# Reading an Antibody's Grip on a Fur-Family Protein

One lysine stands out on this surface: it is the only positive charge in the patch the antibody first meets, with greasy residues on one side and acidic ones further off. The target is a ferric uptake regulator family protein from Acinetobacter, one of a family best known for metal-responsive gene regulators.

Target sequence: MYRFYLFEKALNILLELGYFILLNNEKQQQSIQQLIVDILDENLEGLAVDQLYIQLNLIKSCSLASVYRILSEMRRLGVVRKTEFARQKAVYTMSKQKLKCSVSDAYSNEVLPCSNQELIMDFEQLFDKYKNEFSGIDIVLYKK

The binder is an antibody Fv, heavy and light variable domains, numbered straight along each chain. H: and L: mark its residues; names without a prefix belong to the target.

Starting design: VH: QVQLVQSGAEVKKPGASVKVSCKASGYTPDIPLIHWVRQAPGQGLEYMGWIDPNSPTTNYAQKFQGRVTMTRDTSISTVYMEVRRLRSDDTAVYYCATLTADDQVWGQGTLVTVSS VL: DIVMTQSPSSLSASVGDRVTITCRASQNIGKRLHWYQHEPGKAPKLLIYAASYLEGGVTSRFSGSGSGTDFTLTISTLQPEDFATYYCLQARSLILTFGGGTKVDIK

Every structure and every binding result discussed here is computed; nothing has been measured.

That lysine is Lys60. In the starting model H:Asp102 forms a salt bridge with it, beside H:Thr100. H:Leu33 and H:Trp50 cover the helix around Leu58, while L:Arg32 and L:Arg92 both pair with Glu42. This is the current lead as we begin.

## H:D102T, L:R32A and L:S93I

Our first candidate changes the third heavy loop and the first and third light loops. The set is predicted to be strongly unfavorable for binding, so the lead stands.

H:Asp102 holds Lys60 by charge. L:Arg32 packs on Ile39 and Ile59, pairs with Glu42 and hydrogen-bonds to Gln55. L:Ser93 only grazes Leu58. The model settles on no trustworthy arrangement for the replacements. Neither threonine nor alanine carries a charge, which probably hurts, but the three mutations aren't separated here.

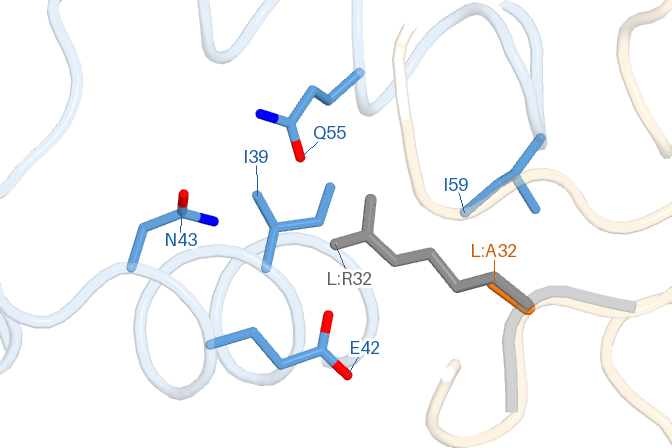
Close-up of L:R32A laid onto the earlier pose, old side chain gray, new one orange, and target residues, including Glu42, Gln55 and Ile59, blue. Here and below, any dashes link polar atoms that lie close in one sampled model; only those that persist from model to model count as bonds in the text.

## L:I29R and L:R92N

Next, from the same lead, one mutation adds an arginine in the first light loop and the other removes one from the third. Should L:I29R and L:R92N be adopted, the target is predicted to be held far more weakly. The lead is unchanged.

L:Ile29 makes only slight contact with Glu42, whereas L:Arg92 forms a salt bridge with it. Asparagine is neutral and can't keep that bridge, a likely part of the loss. Whether L:Arg29 could compensate is unclear, since the new interface isn't reliably modelled.

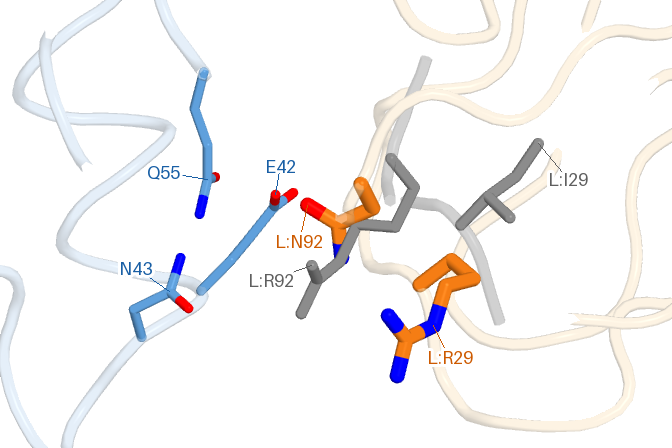
Close-up of L:R92N and L:I29R near target residues Glu42, Asn43 and Gln55.

## L:H34W

Now a single mutation, in the first light loop. Relative to the current lead, L:H34W is predicted to make the binder a far poorer binder of the target, and it is dropped.

L:His34 hydrogen-bonds to the backbone of Leu58 and packs on Ile59. Tryptophan is much bulkier, and probably doesn't fit the space histidine occupies in this arrangement. The model offers no dependable new contacts to check that against.

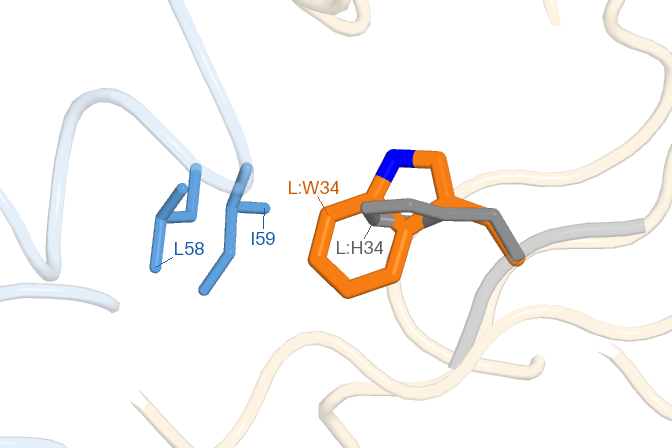
Close-up of L:H34W laid onto the earlier pose, with target residues Leu58 and Ile59.

## L:R32V

Another single mutation, two positions earlier in the same loop. L:R32V is predicted to be strongly unfavorable for binding. We keep the lead.

This isolates the position. L:Arg32 gives a salt bridge to Glu42, a hydrogen bond to Gln55 and packing on Ile39 and Ile59. Valine could offer grease but no polar partner for Glu42 or Gln55, which likely explains the drop. Its own placement remains uncertain.

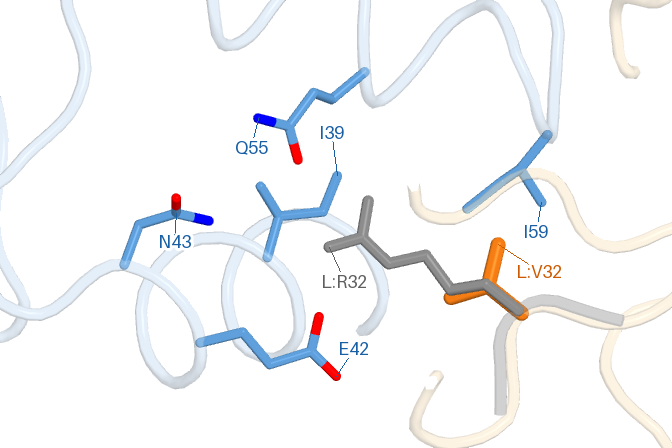
Close-up of L:R32V laid onto the earlier pose, with target residues Ile39, Glu42, Asn43, Gln55 and Ile59.

## H:T100S and L:Y53A

This candidate trims a side chain in the third heavy loop and another in the second light loop. Should H:T100S and L:Y53A be adopted, the target is predicted to be held more tightly. Both mutations carry forward, and this is the new current lead.

H:Thr100 packs on Ile59, Lys60 and Ser61. H:Ser100 gives up the Ile59 packing but hydrogen-bonds to Ser61, both side chain and backbone. The smaller residue may simply sit better against that loop. L:53 has no lasting target contact before or after, so the contacts point to H:100, though neither mutation is tested alone.

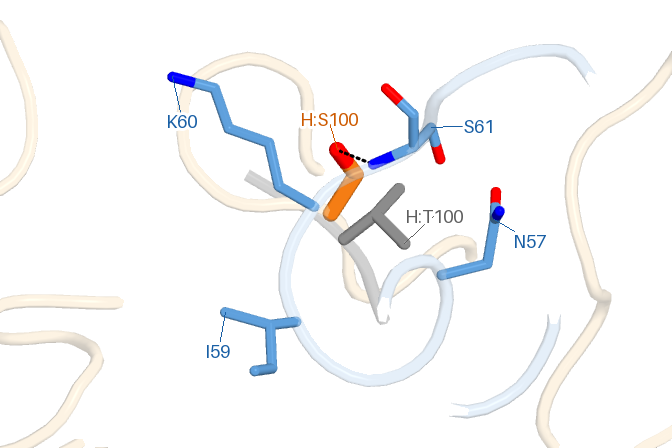
Close-up of H:T100S with target residues Asn57, Ile59, Lys60 and Ser61.

## H:S100D, H:D102G and L:I95L

Building on that lead, two mutations fall in the third heavy loop and one in the third light loop. Relative to the current lead, the trio is predicted to make the binder a poorer binder of the target. None is kept.

H:Asp100 still packs on Lys60 and Ser61 and hydrogen-bonds to the Ser61 side chain, but loses the bond to its backbone. H:Gly102 has no side chain to replace the salt bridge with Lys60, a probable cost. L:95 stays clear of the target either way. L:Arg32 gains packing on Ile59 and L:His34 a hydrogen bond to the Leu58 backbone, evidently without making up the difference.

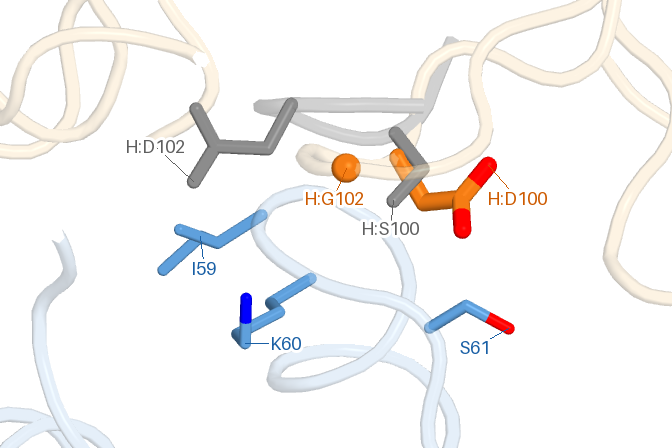
Close-up of H:S100D and H:D102G with target residues Ile59, Lys60 and Ser61.

## H:D52E and L:Y49R

Here we lengthen an acid in the second heavy loop and change a light framework residue. Together, H:D52E and L:Y49R are predicted to be unfavorable for binding, and the lead holds.

H:Asp52 lightly brushes Tyr53; the longer H:Glu52 packs on it. L:Arg49 keeps only a faint touch on Ile59. Meanwhile the whole pose shifts: H:Leu33 gains Tyr53, but H:Ser100 loses its bond to the Ser61 backbone, and H:Ala101 trades its backbone pairing with Ile59 for one with Leu58. Better contact at one residue may not repay that rearrangement.

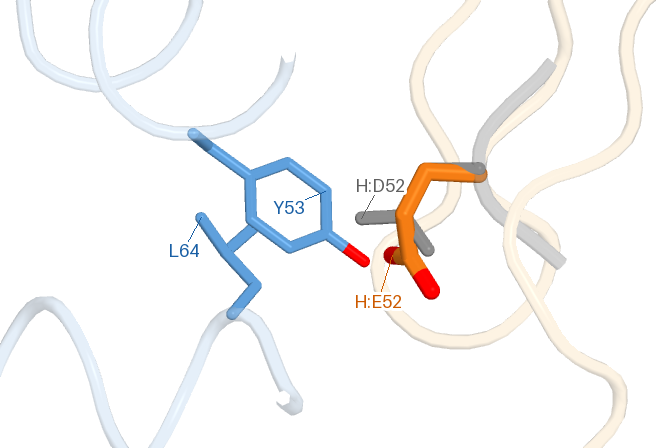
Close-up of H:D52E, the old binder laid onto the new pose, with target residues Tyr53 and Leu64.

## H:L99F, H:D103R and L:Y49W

Two mutations enlarge side chains in the third heavy loop, and a third puts tryptophan in the light framework. Should they be adopted, the target is predicted to be held more weakly. The lead is unchanged.

L:Trp49 packs on Leu35 and Lys60, where L:Tyr49 has only passing contact with Ser31 and Ile59. H:Phe99 stays loosely engaged, and H:103 remains out of contact. The loss appears next door: H:Ser100 drops both hydrogen bonds to Ser61, and H:Ala101 its backbone pairing with Ile59. The added bulk may disturb the loop, but we can't say which mutation does it.

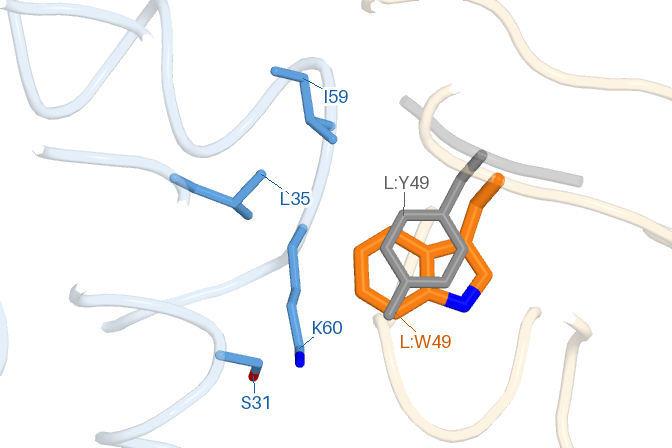
Close-up of L:Y49W with target residues Ser31, Leu35, Ile59 and Lys60.

## H:S100A, L:Y49F and L:L94A

This candidate strips hydroxyls from H:100 and L:49 and shortens L:94. Relative to the current lead, it is predicted to be a poorer binder of the target, and we set it aside.

H:Ala100 still packs on Lys60 and Ser61, but both hydrogen bonds to Ser61 go; alanine has no polar group to make them, a likely contributor. L:Phe49 and L:Ala94 keep only weak contacts. L:Arg92 picks up a hydrogen bond to the Glu42 backbone, while H:Ala101 loses packing on Lys60.

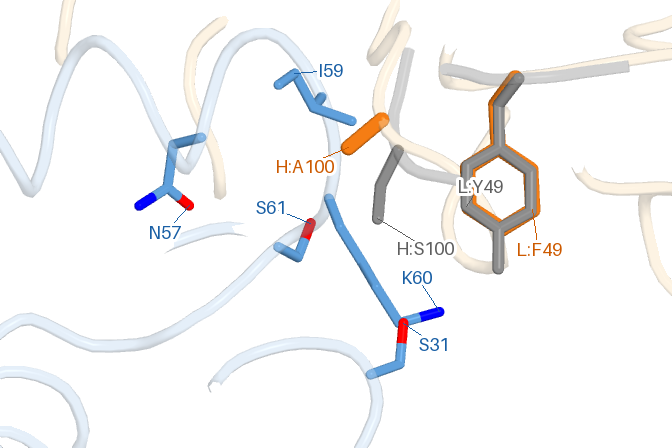
Close-up of H:S100A and L:Y49F with target residues Ser31, Asn57, Ile59, Lys60 and Ser61.

## L:Y49G, L:A91V and L:R92Q

All three mutations are now in the light chain. The combination is predicted to be strongly unfavorable for binding. Again, nothing carries forward.

L:Arg92 is the firm contact here, through its salt bridge with Glu42; L:Tyr49 and L:Ala91 touch the target only lightly. Glutamine is polar but uncharged, so it can't restore the bridge, a plausible part of the problem. With no reliable new pose, the shares of glycine and valine stay unknown.

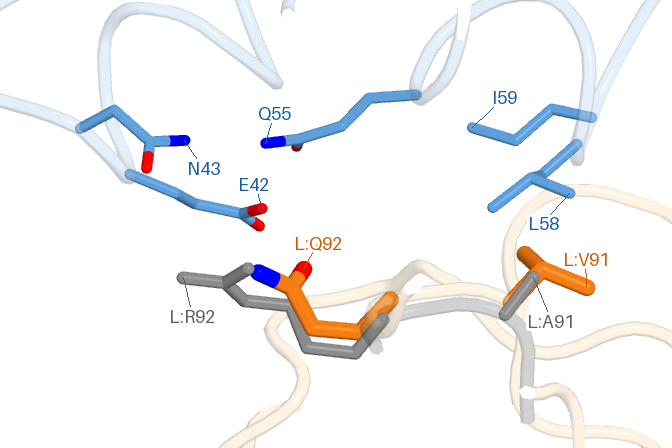
Close-up of L:R92Q and L:A91V laid onto the earlier pose, with target residues Glu42, Asn43, Gln55, Leu58 and Ile59.

## L:K31S and L:R32V

Neighboring basic residues in the first light loop both change. Should L:K31S and L:R32V be adopted, the target is predicted to be held far more weakly, so we return to the lead.

L:Lys31 sits loosely near Glu42, while L:Arg32 bridges to it and hydrogen-bonds to Gln55. We have seen L:R32V alone do badly on an earlier lead, and its loss of polar contacts probably matters here too. What L:K31S adds can't be read out, because the modelled interface isn't trustworthy.

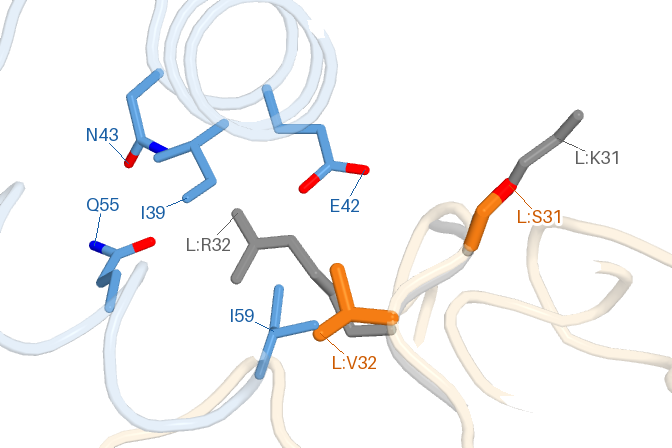
Close-up of L:R32V and L:K31S laid onto the earlier pose, with target residues Ile39, Glu42, Asn43, Gln55 and Ile59.

## H:S100N, H:A101T and L:L96A

Two adjacent mutations in the third heavy loop join one in the third light loop. Relative to the current lead, they are predicted to make the binder a far poorer binder of the target. The lead survives.

H:Ser100 bonds to Ser61, H:Ala101 pairs with the Ile59 backbone and packs on Lys60, and L:Leu96 packs on Leu58. Swapping leucine for alanine removes greasy surface, which may weaken the hold on Leu58. The model can't place the new residues with confidence, so the blame stays shared.

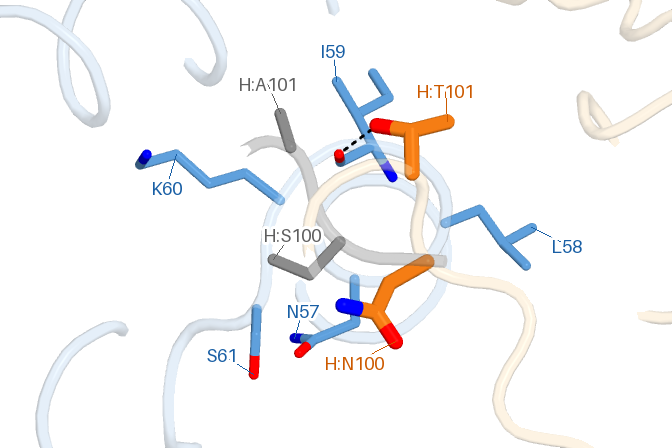
Close-up of H:S100N and H:A101T with target residues Asn57, Leu58, Ile59, Lys60 and Ser61.

## H:L99P

One mutation, at the start of the tip of the third heavy loop. H:L99P is predicted to be favorable for binding, and it joins the current lead.

H:Leu99 grazes Leu58 and Ile59; H:Pro99 makes no steady contact at all. The change shows in its neighbors. H:Ser100 swaps its Ser61 bonds for one to the Asn57 backbone, H:Ala101 adds a backbone pairing with Ser61, and H:Asp102 packs on Lys60. Proline is rigid, so it may act by reshaping the loop.

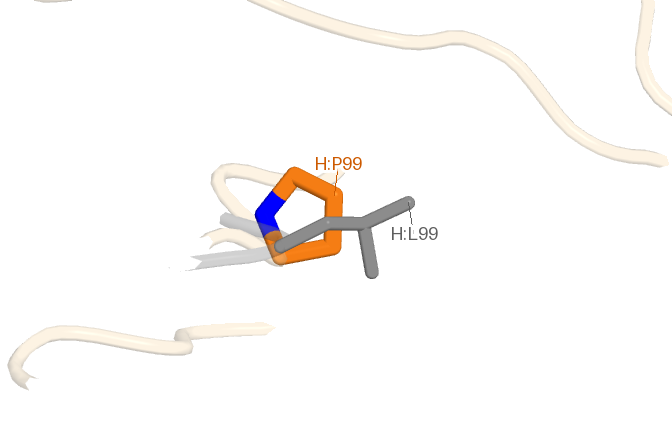
Close-up of H:L99P, with no target residue near enough to be drawn.

## H:L33F, H:A101T and L:A91N

From this lead, we alter the first and third heavy loops and the third light loop. Should these mutations be adopted, the target is predicted to be held far more weakly. They are not kept.

H:Phe33 packs on Tyr53, Ile54 and Asn57, a fuller contact than leucine's. But the pose shifts, and H:Thr101 loses the backbone pairings with Ile59 and Ser61. H:Ser100 and H:Asp102 let go of Lys60, and L:Asn91 barely meets Leu58. Losing the loop's hold may outweigh the aromatic gain, though the contacts don't fully explain so large a drop.

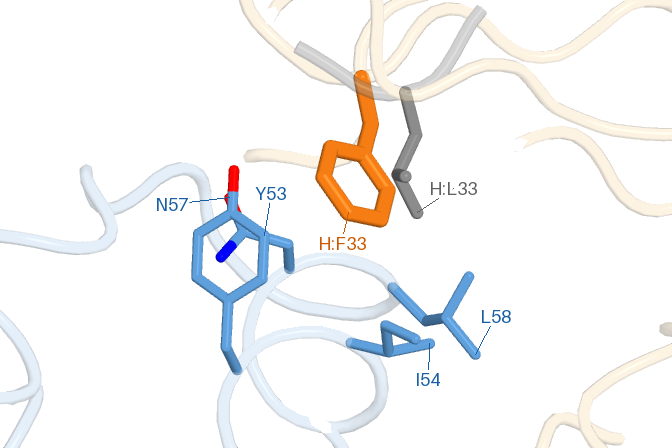
Close-up of H:L33F with target residues Tyr53, Ile54, Asn57 and Leu58.

## H:S100T, L:R32Q and L:H34W

This candidate puts threonine back at H:100 and changes two positions in the first light loop. Relative to the current lead, it is predicted to be a better binder of the target. All three mutations are adopted.

The binder takes up a different pose. H:Thr100 now has only light contacts. L:Gln32 gives up the charge pairing with Glu42 but hydrogen-bonds to Asn43 and Gln55 and packs on Leu47. L:Trp34 packs on Gln55, Leu58 and Ile59. Tryptophan alone fared badly earlier; the new arrangement probably gives its broad aromatic surface room. The three mutations can't be credited separately.

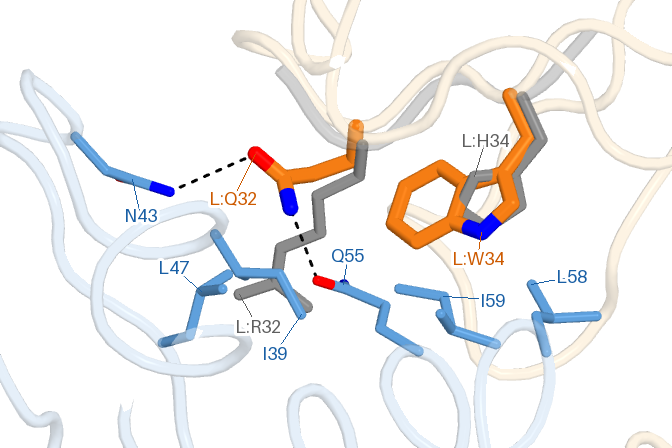
Close-up of L:R32Q and L:H34W, the old binder laid onto the new pose, with target residues Ile39, Asn43, Leu47, Gln55, Leu58 and Ile59.

## The overall best

That last candidate is the overall best, predicted to bind far better than the starting design. With H:100 back to threonine, it differs from the start by H:L99P, L:R32Q, L:H34W and L:Y53A.

Final design: VH: QVQLVQSGAEVKKPGASVKVSCKASGYTPDIPLIHWVRQAPGQGLEYMGWIDPNSPTTNYAQKFQGRVTMTRDTSISTVYMEVRRLRSDDTAVYYCATPTADDQVWGQGTLVTVSS VL: DIVMTQSPSSLSASVGDRVTITCRASQNIGKQLWWYQHEPGKAPKLLIYAASALEGGVTSRFSGSGSGTDFTLTISTLQPEDFATYYCLQARSLILTFGGGTKVDIK

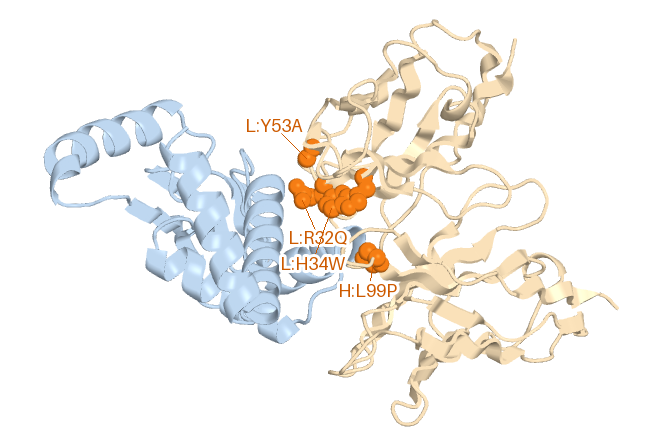
The whole final complex, target pale blue and binder pale orange, with side chains that differ from the start as orange spheres.

## What this target wants from a binder

The predictions favor a greasy center with polar edges. In the final model, H:Leu33, H:Trp50, H:Pro99, L:Trp34 and L:Leu96 cover the ridge from Tyr53 to Ile59. H:Asp52 hydrogen-bonds to Tyr53, and L:Tyr49 to Asp38.

At L:32, keep a side chain that can hydrogen-bond to Gln55: arginine and glutamine both appear in leads, while valine alone fails badly. At L:92, keep arginine, which now pairs with Glu45; asparagine and glutamine both sit in far weaker candidates, though never alone. L:Trp34 is worth trying only where the pose can accommodate it.

In the third heavy loop, proline at H:99 is the clearest single gain. Serine or threonine suits H:100; aspartate, alanine and asparagine all appear in losing sets. Be wary of threonine at H:101 and of replacing L:Tyr49, with the same caution that companions changed too.

As for Lys60, our opening landmark, the final model touches it through the packing of H:Pro99, not a salt bridge. The most conspicuous charge on a surface need not be the anchor.